# A minibinder against an ArnR1-like winged helix-turn-helix protein

The starting design was a helical minibinder of 91 residues, modelled with its first and third helices lying against an ArnR1-like winged helix-turn-helix domain-containing protein. Nothing was measured at the bench: all structures and outcomes here were computed.

Target sequence: MGSPSPPDRPDLFVVARFLERLWREGEPMVKTRLQVAANVNYDVFAKYLAWFQSRGLVNLESDADGRDRVAITEKGKRAYRQLVEWINEFVRGERMDGPLWR

Starting design: SEEEFRRELEEIKEDRREILRLMREGEPSQFPTMREKIKVLREKAKALKKRVKKEEKDEEVKEDLVDDLEIAEVFLEPLEAFLDRMEEAAQ

In silico complex, binder last:
């Protein structure tokens, strides 16, 4: 049983990419479209989605066609704004470009 | 009181900013300090959230404070993961 290549711990940049995509969308996104945008396999996608749900940052909704959609919550929008502030500070400090950020 | 709670929340946000500054500028010898600060911040956020839920009567103020405290807690997991990677890279 090999350990998966994806980290068992949330990656800061993957978290930021998920939230940024949902924030930019402005409306609930079809789940499969979000997975494609995040460019991760389903197992990794499912872990991050569950992580976001359990923290109240996103909700799952069904649309009129019965498809699952991912919607950023107001708490999720606030979290994204704070995360962007952090990332911008790190970029100015150059550690975001170092090997430690991967 | 609301004023006291908001002052404590601002202290938590400043502690978080200090952790980020240390991660940006700090030396490997400071990694244990960074980890201890994350632990303390998590404990502070949990304790303040409990007090706010118990004592604050204004539902709008309570919800606002709880949301910000939960956001402060949420990103500590990615920060700990990043610190673990920094420590591994330094070995």
């Amino acid at each position: 049983m090999g350990s998966p290549s994806p980290p068992d711990r949330p990656d800061l940049f993957v978290v930021a990419r998920f939230l940024e995509r949902l924030w930019r969308e402005g409306e609930p996104m079809v789940k499969t479209r979000l997975q494609v945008a995040a460019n991760v396999n389903y197992d990794v996608f499912a872990k991050y989605l569950a992580w976001f749900q359990s923290r109240g940052l996103v909700n799952l909704e069904s649309d009129a066609d019965g498809r699952d959609r991912v919607a950023i919550t107001e708490k999720g929008k606030r979290a994204y704004r704070q995360l962007v502030e952090w990332i911008n500070e790190f970029v100015r400090g150059e550690r975001m470009d170092g090997p430690l950020w991967r | 009181s609301e004023e006291e709670f908001r002052r404590e929340l601002e202290e938590i946000k400043e502690d978080r900013r200090e952790i980020l500054r240390l991660m940006r500028e700090g030396e490997p010898s400071q990694f244990p300090t960074m980890r201890e600060k994350i632990k303390v911040l998590r404990e502070k956020a949990k304790a303040l959230k409990k007090r706010v839920k118990k004592e604050e009567k204004d539902e709008e103020v309570k919800e606002d404070l709880v949301d910000d405290l939960e956001i402060a807690e949420v990103f500590l997991e990615p920060l700990e993961a990043f610190l673990d990677r920094m420590e591994e890279a330094a070995q």

On binder helix 1, L20 rested against target W86 and F90, flanked by arginines that also touched the target. Helix 3 laid I71, V74, F75, P78 and L79 along a largely nonpolar target surface that included L12, W51, A79, L83 and W86. Around these, acidic binder residues formed salt bridges with target R9, R55, K75 and R78. This design was the first running best, and each round mutated the running best and was compared with it.

Round 1. With M23W and P78Y, predicted affinity fell sharply. Binder M23 on helix 1 had only grazed target F90, while P78 on helix 3 had sat against target P10, L12 and W51. The mutant could not be placed reliably on the target. A bulky ring may have crowded the site around position 78, but the two mutations were not tested separately.

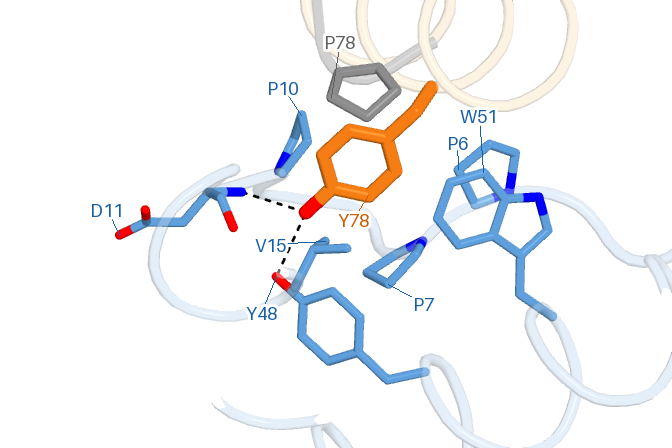
Binder mutation P78Y, with the old side chain in gray, the new one in orange, and target residues including P10, V15, Y48 and W51 in blue. Only one of the repeated predictions is pictured each time, with dashes for its possible hydrogen bonds; the discussion ignores those that don't recur across predictions.

Round 2. The R17G, E77H mutant underperformed badly in silico. Binder R17 had formed a salt bridge with target E85, and binder E77 had paired with target R55 and hydrogen-bonded to W51. No dependable binding mode emerged to show what replaced these contacts. Glycine tends to destabilize helices, so a weakened helix 1 may have contributed.

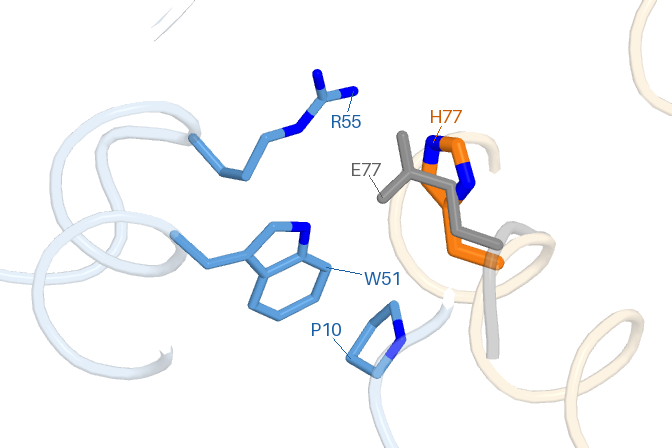
Binder mutation E77H beside target P10, W51 and R55.

Round 3. E70Q and F82I, both on helix 3, gave a lower predicted affinity. Binder Q70 held target K75 by a hydrogen bond in place of a salt bridge, and I82 touched target L12 where the phenylalanine had touched L100. The lost charge pair or the lost ring may have outweighed a new salt bridge between binder E80 and target R9.

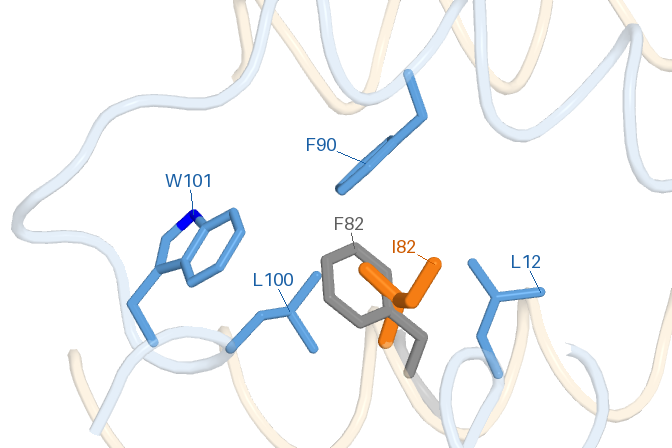
Binder mutation F82I with target L12, F90, L100 and W101.

Round 4. E77D with D84Q left predicted affinity about the same. The shorter binder D77 still paired with target R55 but no longer hydrogen-bonded to W51, and binder Q84 gave up the salt bridge to target R9. Neither polar contact appeared essential, perhaps because water competes well for such groups near the edge of an interface.

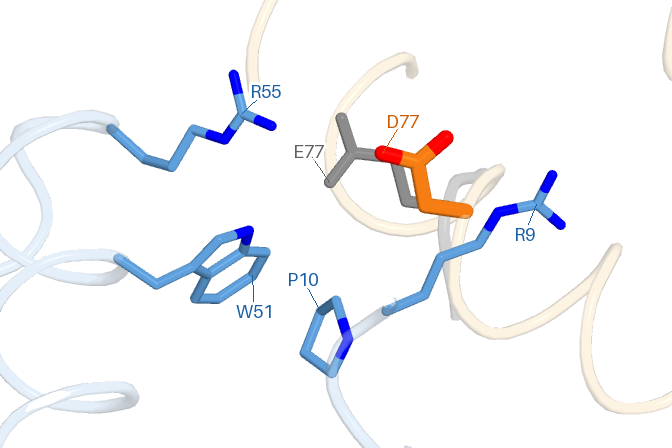
Binder mutation E77D near target R9, P10, W51 and R55.

Round 5. R24W and I71L together were expected to hurt binding. Binder W24 stayed against target F90 and touched E94, but lost the arginine's packing and backbone hydrogen bond with target R95. Binder L71 met the same target residues as isoleucine, K75, R78 and A79, and binder R17 gained a salt bridge to target E89. The contacts did not clearly explain the decline, though leucine's different branching may have fitted less well.

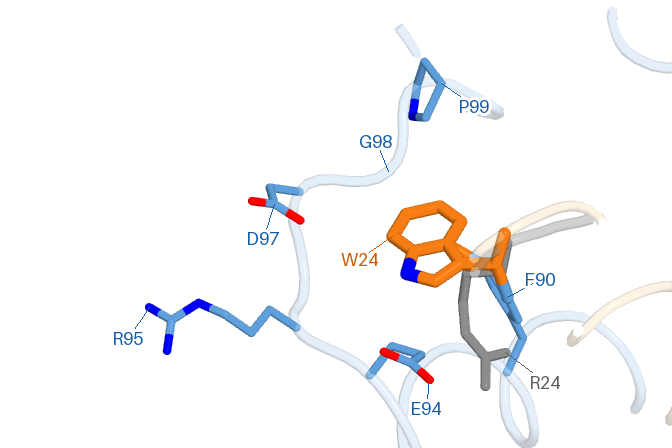
Binder mutation R24W near target F90, E94 and R95, with the old binder laid onto the new pose.

Round 6. E25R and E77L performed on a par with the running best in silico. Binder E25 had only brushed target R95, and R25 found no lasting partner. Binder L77 exchanged the glutamate's polar bonds for nonpolar contact with target P10 and W51, while binder P78 lost touch with W51. The new packing may have compensated for the salt bridge to target R55.

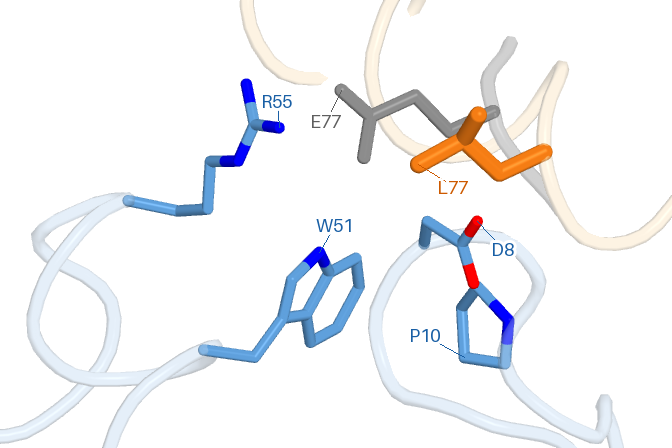
Binder mutation E77L with target D8, P10, W51 and R55.

Round 7. Predicted affinity was far lower with L20I and I71Y. Binder L20 had lain against target W86 and F90, and I71 against target K75, R78 and A79, so nonpolar contacts on both helices were altered at once. The mutant had no trustworthy placement. Tyrosine may have been too large for its site, or isoleucine a poor match for the target's rings.

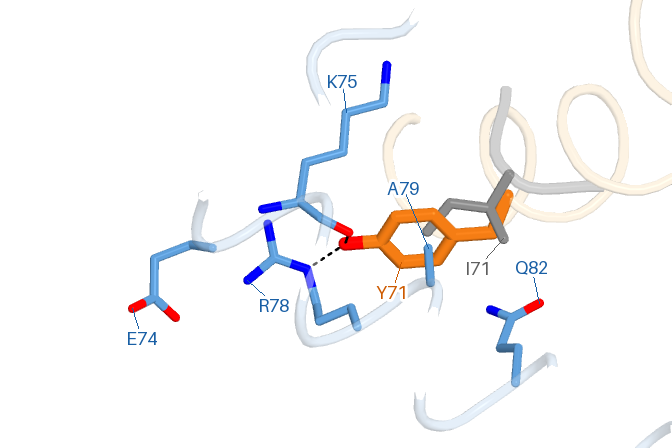
Binder mutation I71Y among target E74, K75, R78, A79 and Q82.

Round 8. D67Y with V74P was expected to hurt binding severely. Binder D67 had been at the fringe of target K75 and R78, whereas V74 had pressed against target W51 and R55. No reliable complex was predicted. Proline lacks the backbone hydrogen that helical bonding requires, and adding one a turn before binder P78 plausibly distorted helix 3.

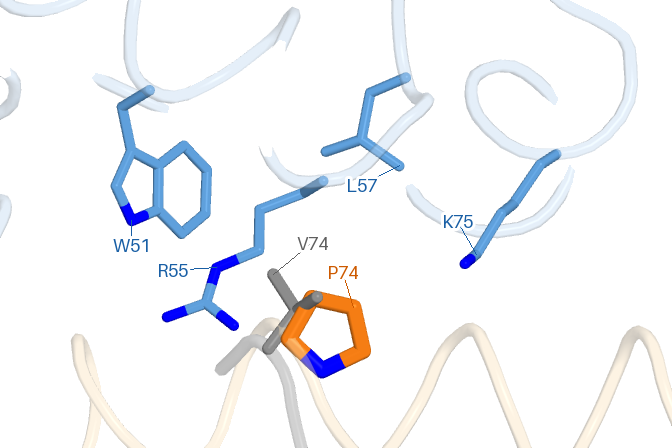
Binder mutation V74P beside target W51, R55, L57 and K75.

Round 9. After R24E and E88Q, predicted affinity was essentially unchanged. Binder E24 lost contact with target R95 but still leaned on F90, and binder position 88 had no stable target partner before or after. Tolerance of a charge reversal suggested that position 24 did not need to be positive.

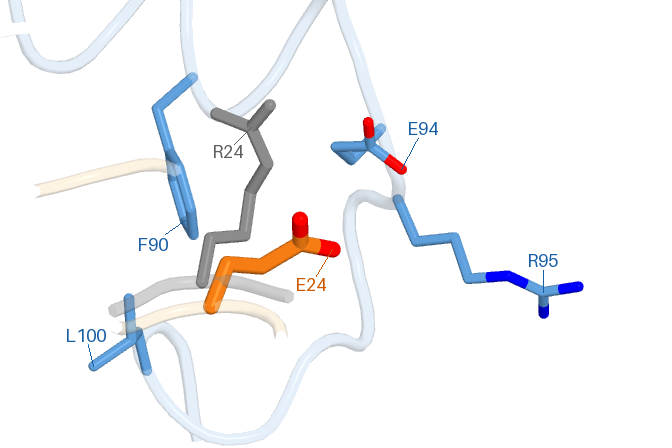
Binder mutation R24E near target F90, E94, R95 and L100, with the old binder superimposed on the new pose.

Round 10. Combining I71Y and P78W made predicted affinity fall steeply. Both put large rings on the contact face of helix 3, where binder I71 had met target K75, R78 and A79, and P78 had met target P10, L12 and W51. The resulting pose was too uncertain to read. Overfilling of either site was a reasonable guess, consistent with rounds 1 and 7.

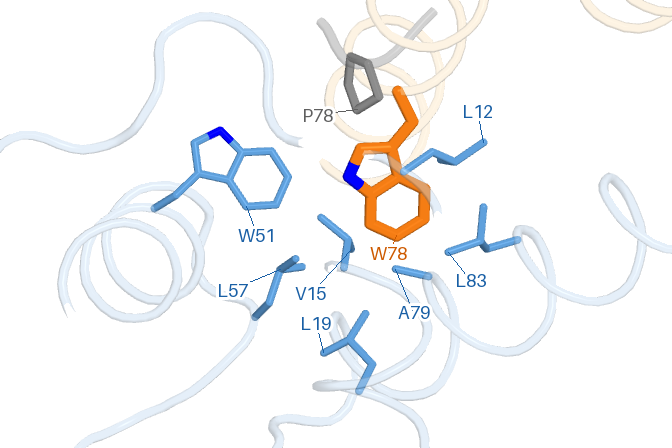
Binder mutation P78W with target L12, V15, L19, W51 and L83.

Round 11. The design carrying L20W and P78E greatly underperformed in silico. Tryptophan added bulk where binder L20 had already reached target W86 and F90, and glutamate brought a charge to the position facing target P10, L12 and W51. No credible pose remained. Crowding at the first site or the cost of burying a carboxylate at the second could have been responsible.

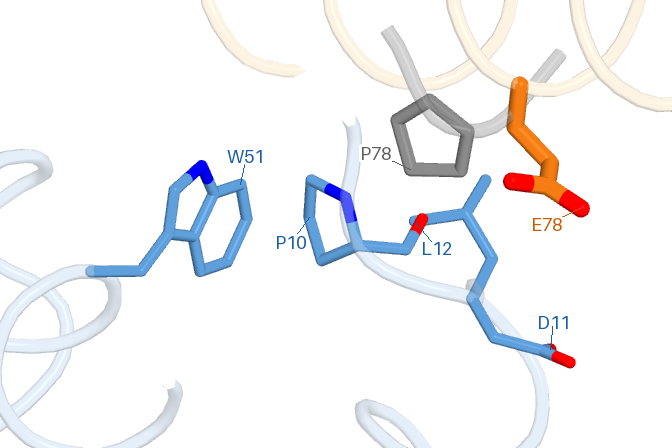
Binder mutation P78E near target P10, D11, L12 and W51.

Round 12. F75W and P78D gave a much lower predicted affinity. Binder F75 had nestled among target L19, A79, L83 and W86, next to the patch occupied by binder P78. The mutant's contacts could not be assigned with confidence. This nonpolar stretch probably disfavored the charged aspartate, the larger indole ring, or both.

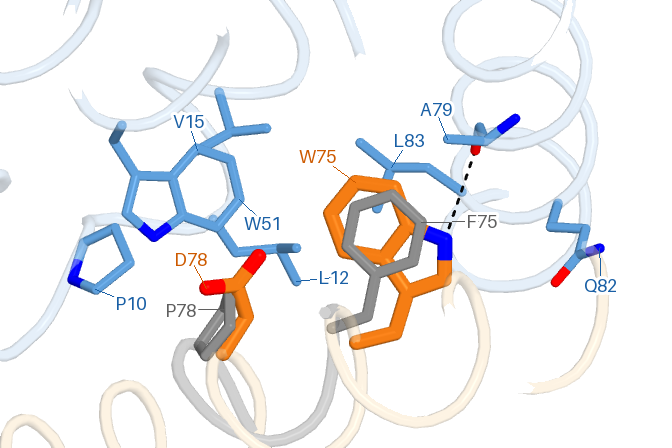
Binder mutations F75W and P78D with target P10, L12, W51, A79, Q82 and L83.

Round 13. R24Y and E25W were expected to make little difference to binding. Binder Y24 only skimmed target F90, L100 and W101, giving up the arginine's hold on R95, and binder W25 made no persistent contact. Binder R17 gained a salt bridge to target E89. The end of helix 1 seemed to have room for large rings but little for them to grip.

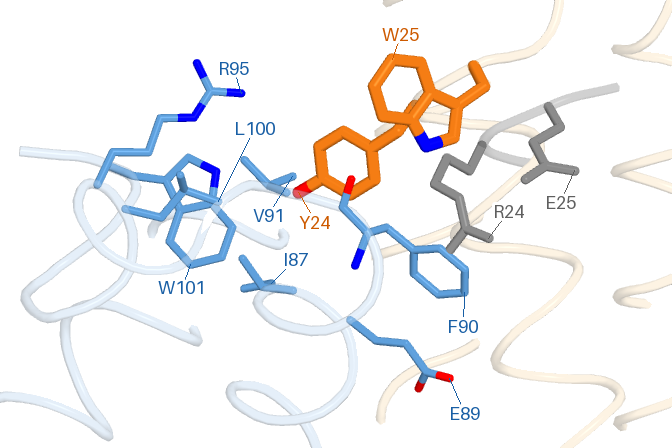
Binder mutations R24Y and E25W near target E89, F90, R95, L100 and W101.

Round 14. Predicted affinity fell with G26W and E77F. Binder W26, in the loop after helix 1, reached target L100, but F77 lost the polar bonds to target W51 and R55 and made only glancing contact in return. Binder R16 and R17 also let go of target Q82 and E85. Replacing the loop glycine may have shifted helix 1, although the loose fit of F77 could also have mattered.

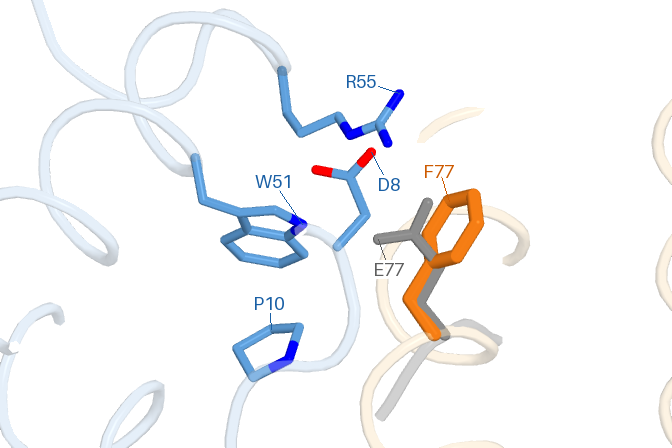
Binder mutation E77F beside target D8, P10, W51 and R55.

Round 15. With R17F and P78L, predicted affinity rose sharply, and this design became the running best. Binder L78 kept the proline's contacts with target P10, L12 and W51 and extended to V15, while binder F17 traded the salt bridge with target E85 for packing against E89. Binder F75, E77 and A81 gained packing with target Q82, W51 and P10, respectively, although binder D84 and R85 lost their salt bridges to target R9 and D11. Leucine plausibly filled the nonpolar pocket without the bulk of a ring and allowed a more regular helix, but its share of the gain could not be separated from that of F17.

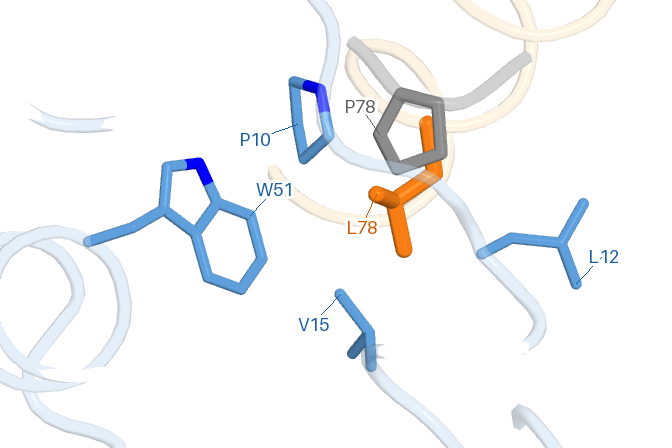
Binder mutation P78L with target P10, L12, V15 and W51.

Round 16. E77Y and E88Y roughly matched the new running best in silico. Binder Y77 lay against target R9, P10 and W51 without the glutamate's polar bonds, and Y88 lost a salt bridge that E88 had by then formed with target R9. Binder D84 and R85 recovered their salt bridges, while F17 and A81 lost their packing on target E89 and P10. The gains and losses apparently balanced.

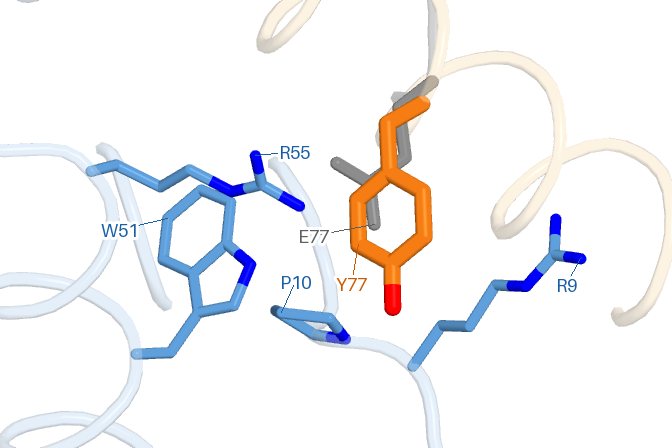
Binder mutation E77Y near target R9, P10, W51 and R55.

Round 17. The R16E, F75M mutant outperformed the running best in silico and replaced it. Binder E16 rested on target W86, where the arginine had hydrogen-bonded to Q82. Binder M75 kept contact with target Q82, L83 and W86 but left A79. Binder L78 now reached target L83, and binder R21 formed a salt bridge with target E89. Flexible methionine may have let L78 settle deeper, though neither mutation was tried alone.

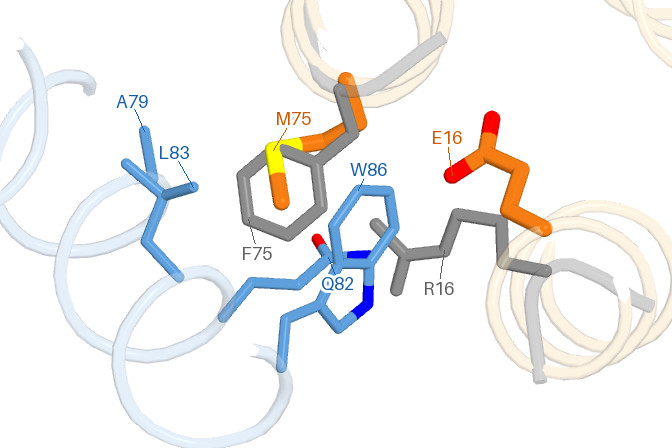
Binder mutations F75M and R16E with target A79, Q82, L83 and W86.

Round 18. L20A and L78K were expected to hurt binding greatly. Alanine removed most of the binder side chain that had covered target W86 and F90, and lysine put a charge where leucine had sat among target P10, L12, V15, W51 and L83. The prediction gave no reliable arrangement of the two proteins, consistent with a need for well-fitted nonpolar side chains at one or both sites.

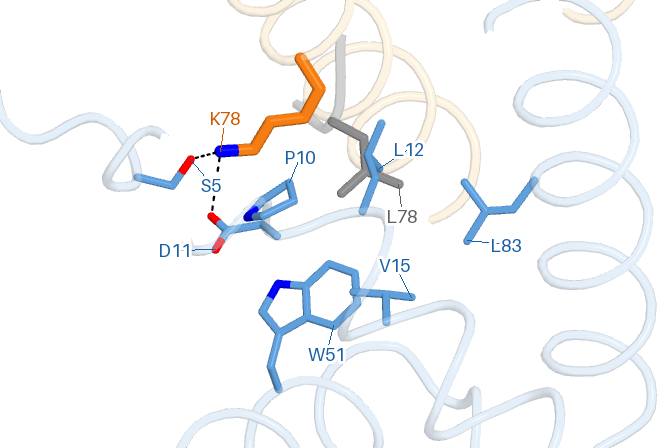
Binder mutation L78K among target P10, D11, L12, V15, W51 and L83.

Round 19. Predicted affinity held about steady with M23V and R24S. Binder V23 lost the methionine's faint contact with target F90. Binder S24 still touched F90 but gave up the arginine's salt bridge and backbone hydrogen bond to target E89. Elsewhere, binder R85 paired with target D11 and binder E16 came away from target W86. Long side chains seemed dispensable at this end of helix 1, and the running best was kept.

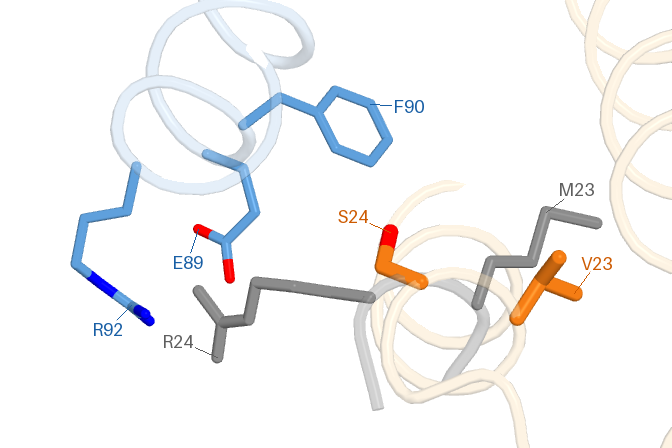
Binder mutations R24S and M23V beside target E89, F90 and R92.

The best design overall came from round 17 and carried R16E, R17F, F75M and P78L. Its predicted affinity was far higher than that of the starting design, and its interface was modelled with confidence.

Final design: SEEEFRRELEEIKEDEFEILRLMREGEPSQFPTMREKIKVLREKAKALKKRVKKEEKDEEVKEDLVDDLEIAEVMLELLEAFLDRMEEAAQ

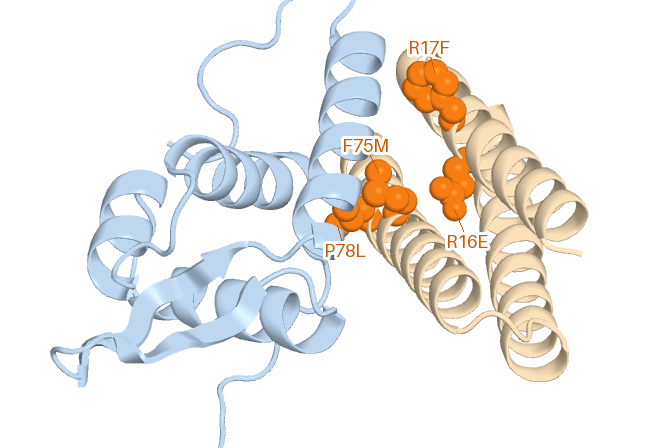
The whole final complex, with the target in pale blue, the binder in pale orange and the side chains that differ from the start as orange spheres.

Against this target, the predictions favored a nonpolar core of medium-sized side chains. On binder helix 3, that meant leucine at 78 in the pocket formed by target P10, L12, V15, W51 and L83, and methionine at 75 against target Q82, L83 and W86, with binder I71, V74 and L79 alongside. On helix 1, it meant leucine at 20 over target W86 and F90, and phenylalanine at 17 across target E85, W86 and E89, next to binder E16. Because mutations always came in pairs, these preferences for single positions remained inferences.

Around the core, the favored design matched the target's charges: binder D67, D68 and E70 faced target R78 and K75, binder E77 and E88 faced target R55 and R9, and binder R21 and R24 faced target E89. Parts of this rim were forgiving, since designs with glutamate, tyrosine or serine at binder position 24, or aspartate, leucine or tyrosine at 77, fared about the same. The predictions disfavored designs with a charged or aromatic residue at binder position 78, a replacement for L20 or I71, tryptophan at 75, or a new glycine or proline within a contacting helix.